Researcher: How does this starting minibinder sit on its target, an IstB-like ATP-binding domain-containing protein from a marine sediment metagenome?

Target: MRPKATRQHFEQFLKDCEAGGAPHLLLTGRPGVGKSHLSVAAYRWMVRRVGTVQALWLNVPDFCDKVKASYGDNTYNPMQDYEEARRLVVLDDLFGRVLTTHEGQQIVYRLIDIAYQNGAGMLITMNQSPQELTAALPPHELSRVLAGASIVPMEAEQDWRRR

Starting design: MDLLQRVFLLVLSLLFDLRDSRKDLDFIFVFNFERDEETGRITLKVEVFVFDNEGDGPIKAFDFEFTFDENSGTFDEEEIRKKIEEIKKELD

Modelled complex:
């Protein structure tokens, strides 16, 4: 029922990505509602169709840690794989703790810019409220994320059904 | 906070309030912005798709837009609030 409506839209989003469109999908809601699980499912679906070069999945906090760890090592560039994805880029937990620092903000803005320039579909998962989302992005980045964007607020089916 | 951010925040906050008032329904919100570079006019287009737990498609769909002048730094907040209230009434 509730997963059915979300699933149908989610499937159309993926088909649009596969066709070379650049749709954006933002999954919002509290931690534990299944956003990350769905993001992994999206990635696996796309990889089976277009391969691992054209689709990318990132846990954004972990990726930002990798970028920071790469400083001073000129043989390691974690951004390299990101520059190739043309169908789907999944940014899991985009607006989490990484946005509390200037450095984390700059990495996030660069991820958004690269995905937008590549014409890739973006699937973003986030726990943040509207207030937090709009405060986290400067106007340029906000307009890029919102270009052709669907926002799907998710509720934990298991949580409300068990109660 | 710049004008685009303020408009988006108001619209999205009101839509989330609508969603919270109707936990029996599912919602999908679709946003798009168009900028007229010659005039500085920005058009925010918003679609709201409403689903129940029975059908294959939305039970209701709403399509509206707001236009504002980037250079003026202001927008008609009451117009936005009225539109969202109309949607709430149609879902009763």
């Amino acid at each position: 029922m509730r997963p059915k409506a979300t699933r149908q839209h989610f499937e159309q989003f993926l088909k649009d990505c596969e066709a070379g469109g650049a749709p954006h999908l933002l999954l919002t809601g509290r931690p534990g509602v299944g956003k990350s699980h769905l993001s992994v499912a999206a990635y696996r679906w796309m990889v089976r169709r277009v391969g691992t070069v054209q689709a990318l999945w990132l846990n954004v906090p972990d990726f930002c840690d990798k970028v920071k760890a790469s400083y001073g090592d000129n043989t390691y560039n974690p951004m390299q794989d990101y520059e190739e994805a043309r169908r789907l880029v999944v940014l899991d937990d985009l607006f989490g703790r990484v946005l509390t620092t200037h450095e984390g903000q700059q990495i996030v803005y660069r991820l958004i810019d690269i995905a937008y320039q590549n014409g890739a579909g973006m699937l973003i998962t986030m726990n943040q409220s509207p207030q937090e989302l709009t405060a986290a992005l400067p106007p340029h980045e906000l307009s890029r994320v919102l270009a052709g964007a669907s926002i799907v607020p998710m509720e934990a089916e298991q949580d409300w059904r068990r109660r | 906070m710049d004008l685009l951010q303020r408009v988006f925040l108001l619209v999205l906050s009101l839509l989330f309030d609508l969603r919270d008032s109707r936990k029996d329904l599912d919602f999908i919100f679709v946003f798009n912005f168009e900028r007229d570079e010659e005039t500085g006019r920005i058009t925010l287009k918003v679609e709201v798709f409403v689903f129940d737990n029975e059908g294959d498609g939305p039970i209701k769909a709403f399509d509206f837009e707001f236009t504002f002048d980037e250079n003026s730094g202001t927008f008609d907040e009451e117009e936005i609030r009225k539109k969202i209230e109309e949607i709430k009434k149609e879902l009763d």

Modeller: Its first strand pairs with a target strand, Phe29 and Phe31 making backbone hydrogen bonds to target Ile151 and Ala149. Its first helix covers target Pro130, Thr134 and Leu142. Every verdict on binding comes from a computed assessment of a modelled structure, not from measurement.

Researcher: Take Asp2 to His with Lys23 to Val. Asp2 rests on target Pro139, and Lys23's backbone bonds to target Arg2.

Modeller: The pair is predicted to impair binding greatly. His2 keeps its contact, but Val23 has no stable partner. Losing that loop anchor may contribute.

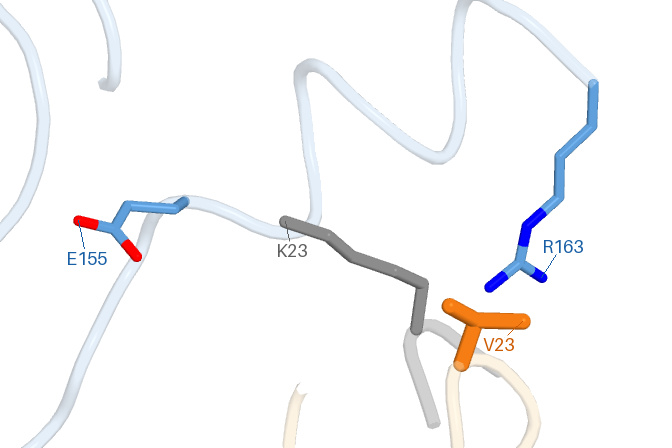
Lys23 to Val near target Glu155 and Arg163, with the old side chain gray, the new orange and target residues blue. Throughout, dashed lines are the polar contacts of just the one model drawn; the description keeps to bonds found in a majority of the models.

Researcher: Back on the starting design, what about Asp2 to Tyr with Phe16 to Trp? Helical Phe16 touches target Pro130, Ile151 and Pro153.

Modeller: That is a poorer predicted binder. Tyr2 only grazes target Pro139, and binder residues 12 and 16 both lose target Ile151. The larger indole may prop the helix away.

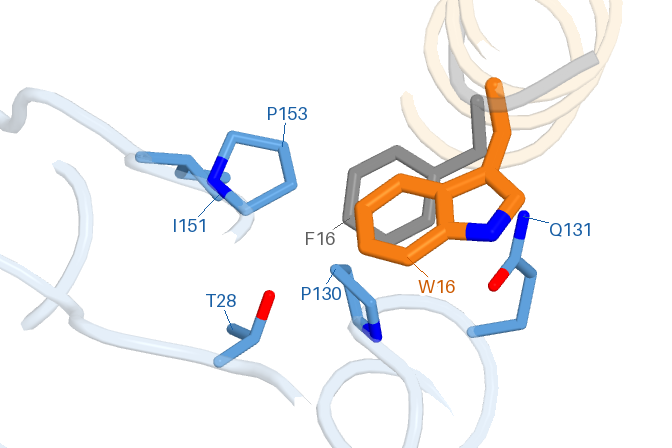
Phe16 to Trp beside target Pro130, Ile151 and Pro153.

Researcher: And Phe8 to Ala with Leu9 to His, in the helix? Phe8 contacts target Leu133, Thr134, Leu142 and Leu146; Leu9 meets target Pro130, Gln131 and Thr134.

Modeller: The predicted effect is positive, making this the parent for subsequent substitutions. Ala8 makes little contact, but binder His9 hydrogen-bonds to target Thr134, and Phe31 gains a backbone bond to target Gly148. Less bulk and a polar partner may together improve seating.

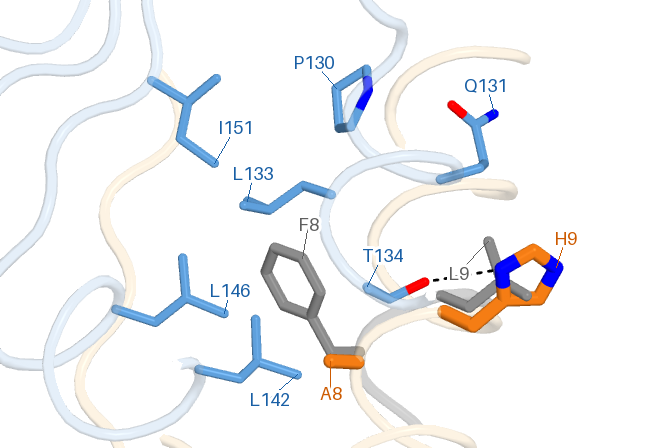
Phe8 to Ala and Leu9 to His near target Gln131, Thr134 and Leu142.

Researcher: What of Leu12 to Pro with Ile28 to Thr? Leu12 touches target Pro130; Ile28, on the pairing strand, touches target His9 and Val152.

Modeller: They are expected to reduce affinity sharply. The binder shifts, Thr28 leaves those partners, and Phe29 loses its backbone bond to target Ile151. Pro12 keeps its contact but, lacking an amide hydrogen, may distort the helix.

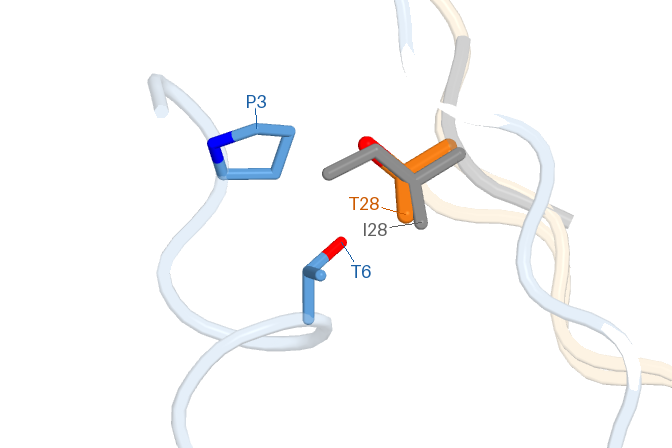
Ile28 to Thr near target Pro3 and Thr6, with the old binder superimposed on the new pose.

Researcher: Consider Phe16 to Ser with Asn32 to Gln. Phe16 covers its nonpolar patch, while strand residue Asn32 bonds to target Gly148's backbone.

Modeller: By the model, this design is far less likely to bind. It has no reliable placement, so its contacts are unknown. Serine may be too small and polar for that patch, or glutamine too long for that bond.

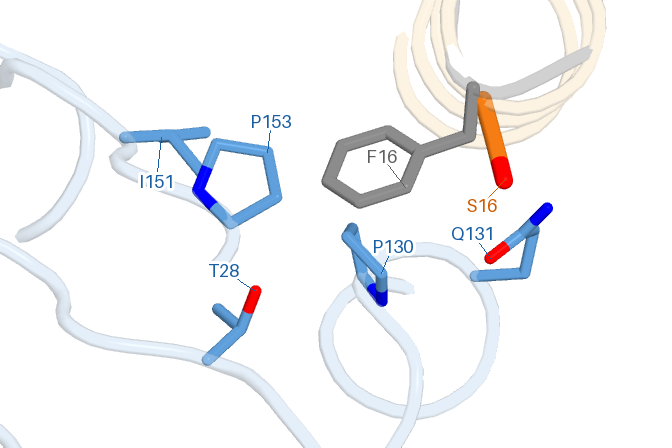
Phe16 to Ser, overlaid on the parent's pose, near target Pro130, Ile151 and Pro153.

Researcher: How about Ile28 to Glu with Phe33 to Ala? Ile28 lies against target His9 and Val152, loop residue Phe33 against target Leu146.

Modeller: The predicted effect is negative. Glu28 hydrogen-bonds to target His9 and Ser150 but loses Val152; Ala33 gains a backbone bond to target Leu146. The new bonds apparently cannot repay the lost hydrophobic surface.

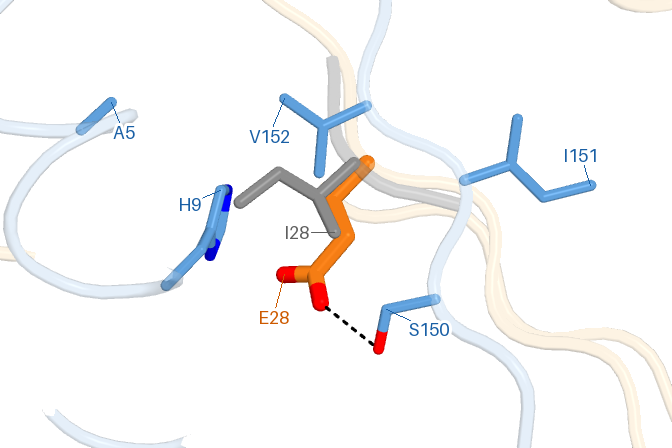
Ile28 to Glu among target His9, Ser150 and Val152.

Researcher: And Arg19 to Lys with Lys45 to Pro? Helical Arg19 forms a salt bridge with target Glu155; Lys45, in the third strand, has no lasting target contact.

Modeller: This is a better predicted binder and becomes the parent. Lys19 lies against target Pro153, while Pro45 stays off the interface. Phe31 gains contact with target Leu146, and Phe33 bonds to that residue's backbone. The sheet may settle differently, though neither substitution can be credited alone.

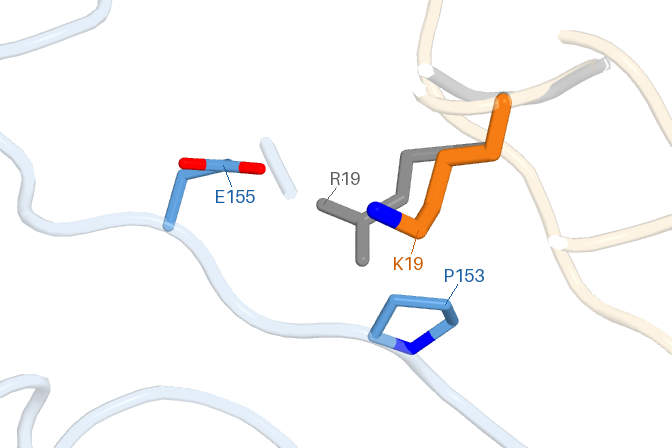
Arg19 to Lys beside target Pro153 and Glu155.

Researcher: What about Arg35 to His with Asn53 to Tyr? Arg35, in the second strand, lacks a regular partner; loop residue Asn53 touches target Arg2.

Modeller: Predicted binding is about the same, so the parent stays. Tyr53 meets target Arg162 and Arg163, while Phe31 loses target Leu146, perhaps an even trade.

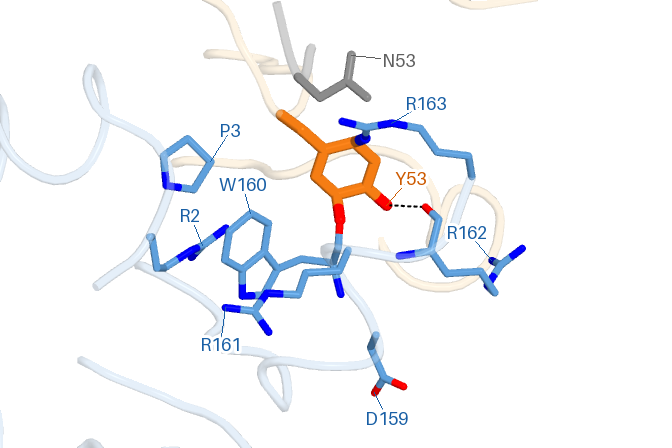
Asn53 to Tyr near target Arg2, Arg162 and Arg163.

Researcher: Take Asn32 to Ile with Asp52 to Asn. Asn32 bonds to target Gly148, and loop residue Asp52 brushes target Arg2.

Modeller: They are predicted to impair binding. Ile32 makes only faint contact, Asn52 has none that persists, and Phe31 loses target Leu146. Isoleucine's side chain cannot hydrogen-bond, which may loosen this end of the strand.

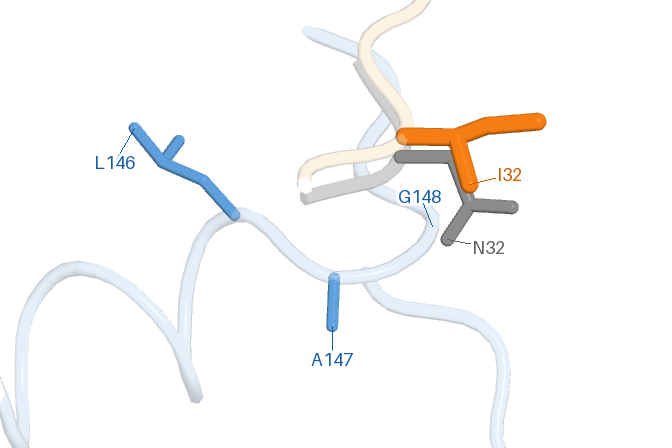
Asn32 to Ile beside target Leu146, Ala147 and Gly148.

Researcher: And Phe27 to Tyr with Phe29 to Asp? Phe27 skims target Met1, Ile151 and Pro153; Phe29 pairs with target Ile151 and covers Pro153.

Modeller: The predicted effect is strongly negative, and no dependable pose emerges. Aspartate is a poor strand former and would put charge against nonpolar residues, a plausible cause, although Tyr27 may contribute.

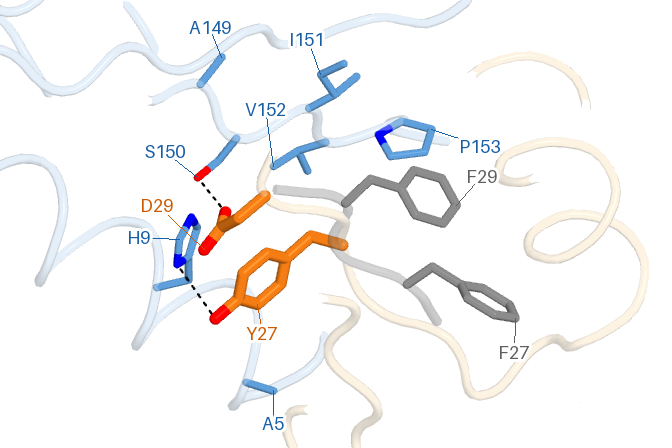
Phe29 to Asp and Phe27 to Tyr near target Ile151, Val152 and Pro153.

Researcher: What of Phe16 to Met with Phe51 to Tyr? Phe16 still sits over target Pro130 and Pro153; Phe51, in the third strand, touches target Ala5.

Modeller: These are expected to enhance affinity, and both carry forward. Met16 keeps both prolines and adds target Gln131, which binder Leu12 now touches and binder His9 hydrogen-bonds to. Tyr51 retains its contact. Flexible methionine may let the helix nestle closer, but its effect is not isolated.

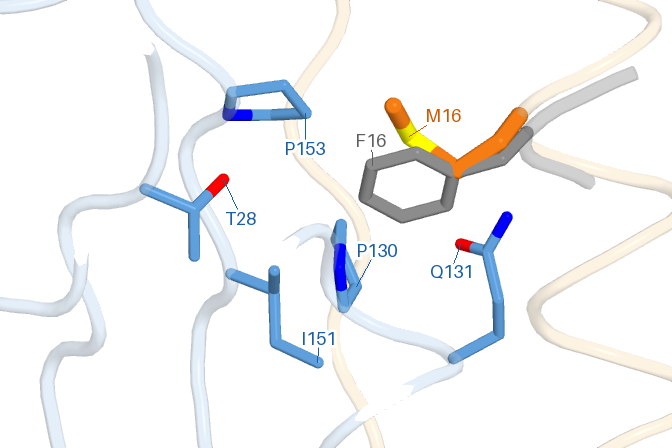
Phe16 to Met beside target Pro130, Gln131 and Pro153.

Researcher: Consider Asp2 to Asn with Phe31 to Leu. Asp2 touches target Pro139; Phe31's ring meets target Leu146 and Ile151.

Modeller: The predicted effect is neutral, leaving the parent in place. Asn2 keeps its contact. Leu31 loses the ring's packing but retains backbone bonds to target Gly148 and Ala149, which may matter more.

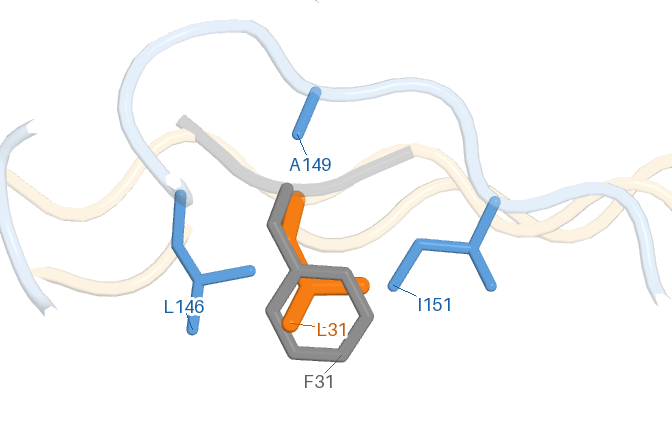
Phe31 to Leu near target Leu146, Ala149 and Ile151.

Researcher: And Ser13 to Thr in the helix, with Gly57 to Glu in a loop? The originals graze target Gln131 and Gln8, respectively.

Modeller: Expected affinity hardly moves, and neither is kept. Both contacts remain faint, probably too peripheral to matter.

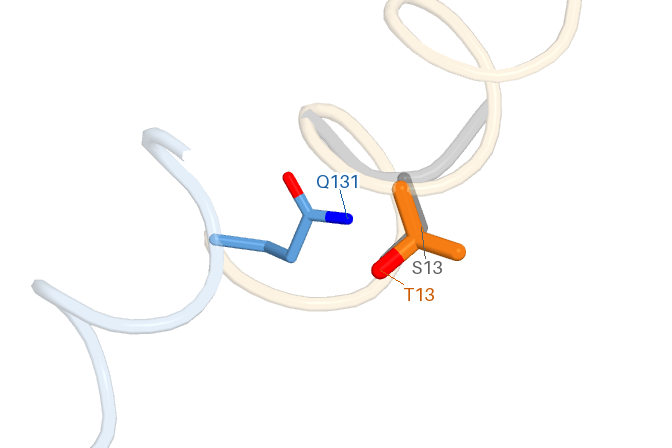
Ser13 to Thr beside target Gln131.

Researcher: What if Ser13 to Thr accompanies Leu4 to Phe? Helical Leu4 touches target Ser143.

Modeller: By the model, binding is about as likely, so the parent stands. Phe4 adds target Leu142 and Leu146, while Thr13 remains marginal. Extra packing here seems to offer little.

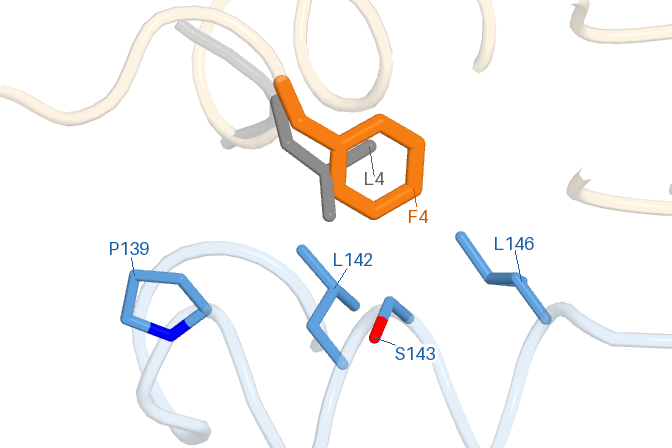
Leu4 to Phe near target Leu142, Ser143 and Leu146.

Researcher: How about Met16 to Trp with Phe27 to Met? Met16 contacts target Pro130, Gln131 and Pro153; Phe27 lightly brushes the target strand.

Modeller: This design is a poorer predicted binder. Trp16 keeps those partners, but Met27 scarcely reaches target Pro153, and Phe29 loses it. Tryptophan may again be too bulky.

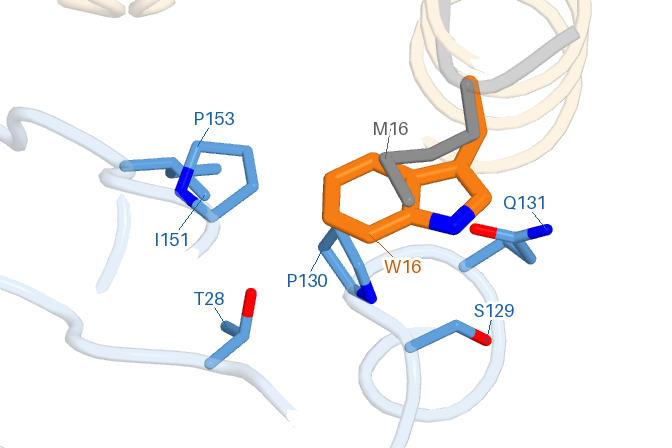
Met16 to Trp beside target Pro130, Gln131 and Pro153.

Researcher: Which design is best overall?

Modeller: The one combining Phe8 to Ala, Leu9 to His, Phe16 to Met, Arg19 to Lys, Lys45 to Pro and Phe51 to Tyr. It is a far better predicted binder than the start, with a confidently modelled interface.

Final design: MDLLQRVAHLVLSLLMDLKDSRKDLDFIFVFNFERDEETGRITLPVEVFVYDNEGDGPIKAFDFEFTFDENSGTFDEEEIRKKIEEIKKELD

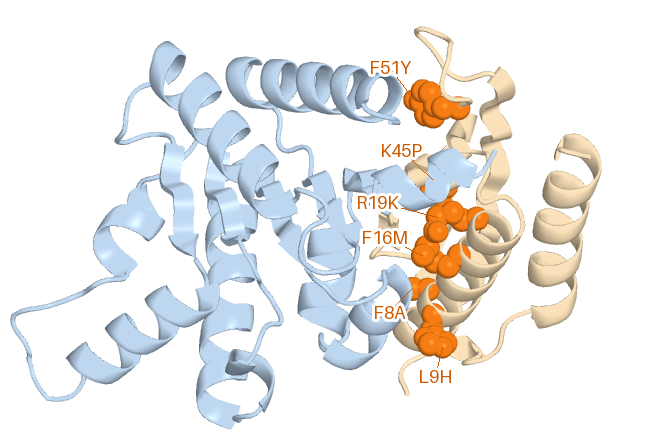
The final complex, with the target pale blue, the binder pale orange and side chains changed from the start as orange spheres.

Researcher: What does this target want from a binder?

Modeller: The predictions favor backbone pairing between binder residues 29 to 33 and target Leu146 to Ile151, supported by hydrophobic side chains at binder positions 28, 29 and 33 and a hydrogen-bonding asparagine at 32.

On the binder helix, they favor small Ala8 together with polar His9, and a flexible nonpolar residue at 16. Gln5 bonds to the target backbone, Lys19 and Asp26 form salt bridges with target Glu155 and Arg2, and Lys23's backbone also holds that arginine, though positions 5 and 26 are never varied.

They disfavor tryptophan or serine at 16, proline within the helix, and acidic residues at 28 or 29. Because the substitutions come in pairs, each single-position preference remains an inference.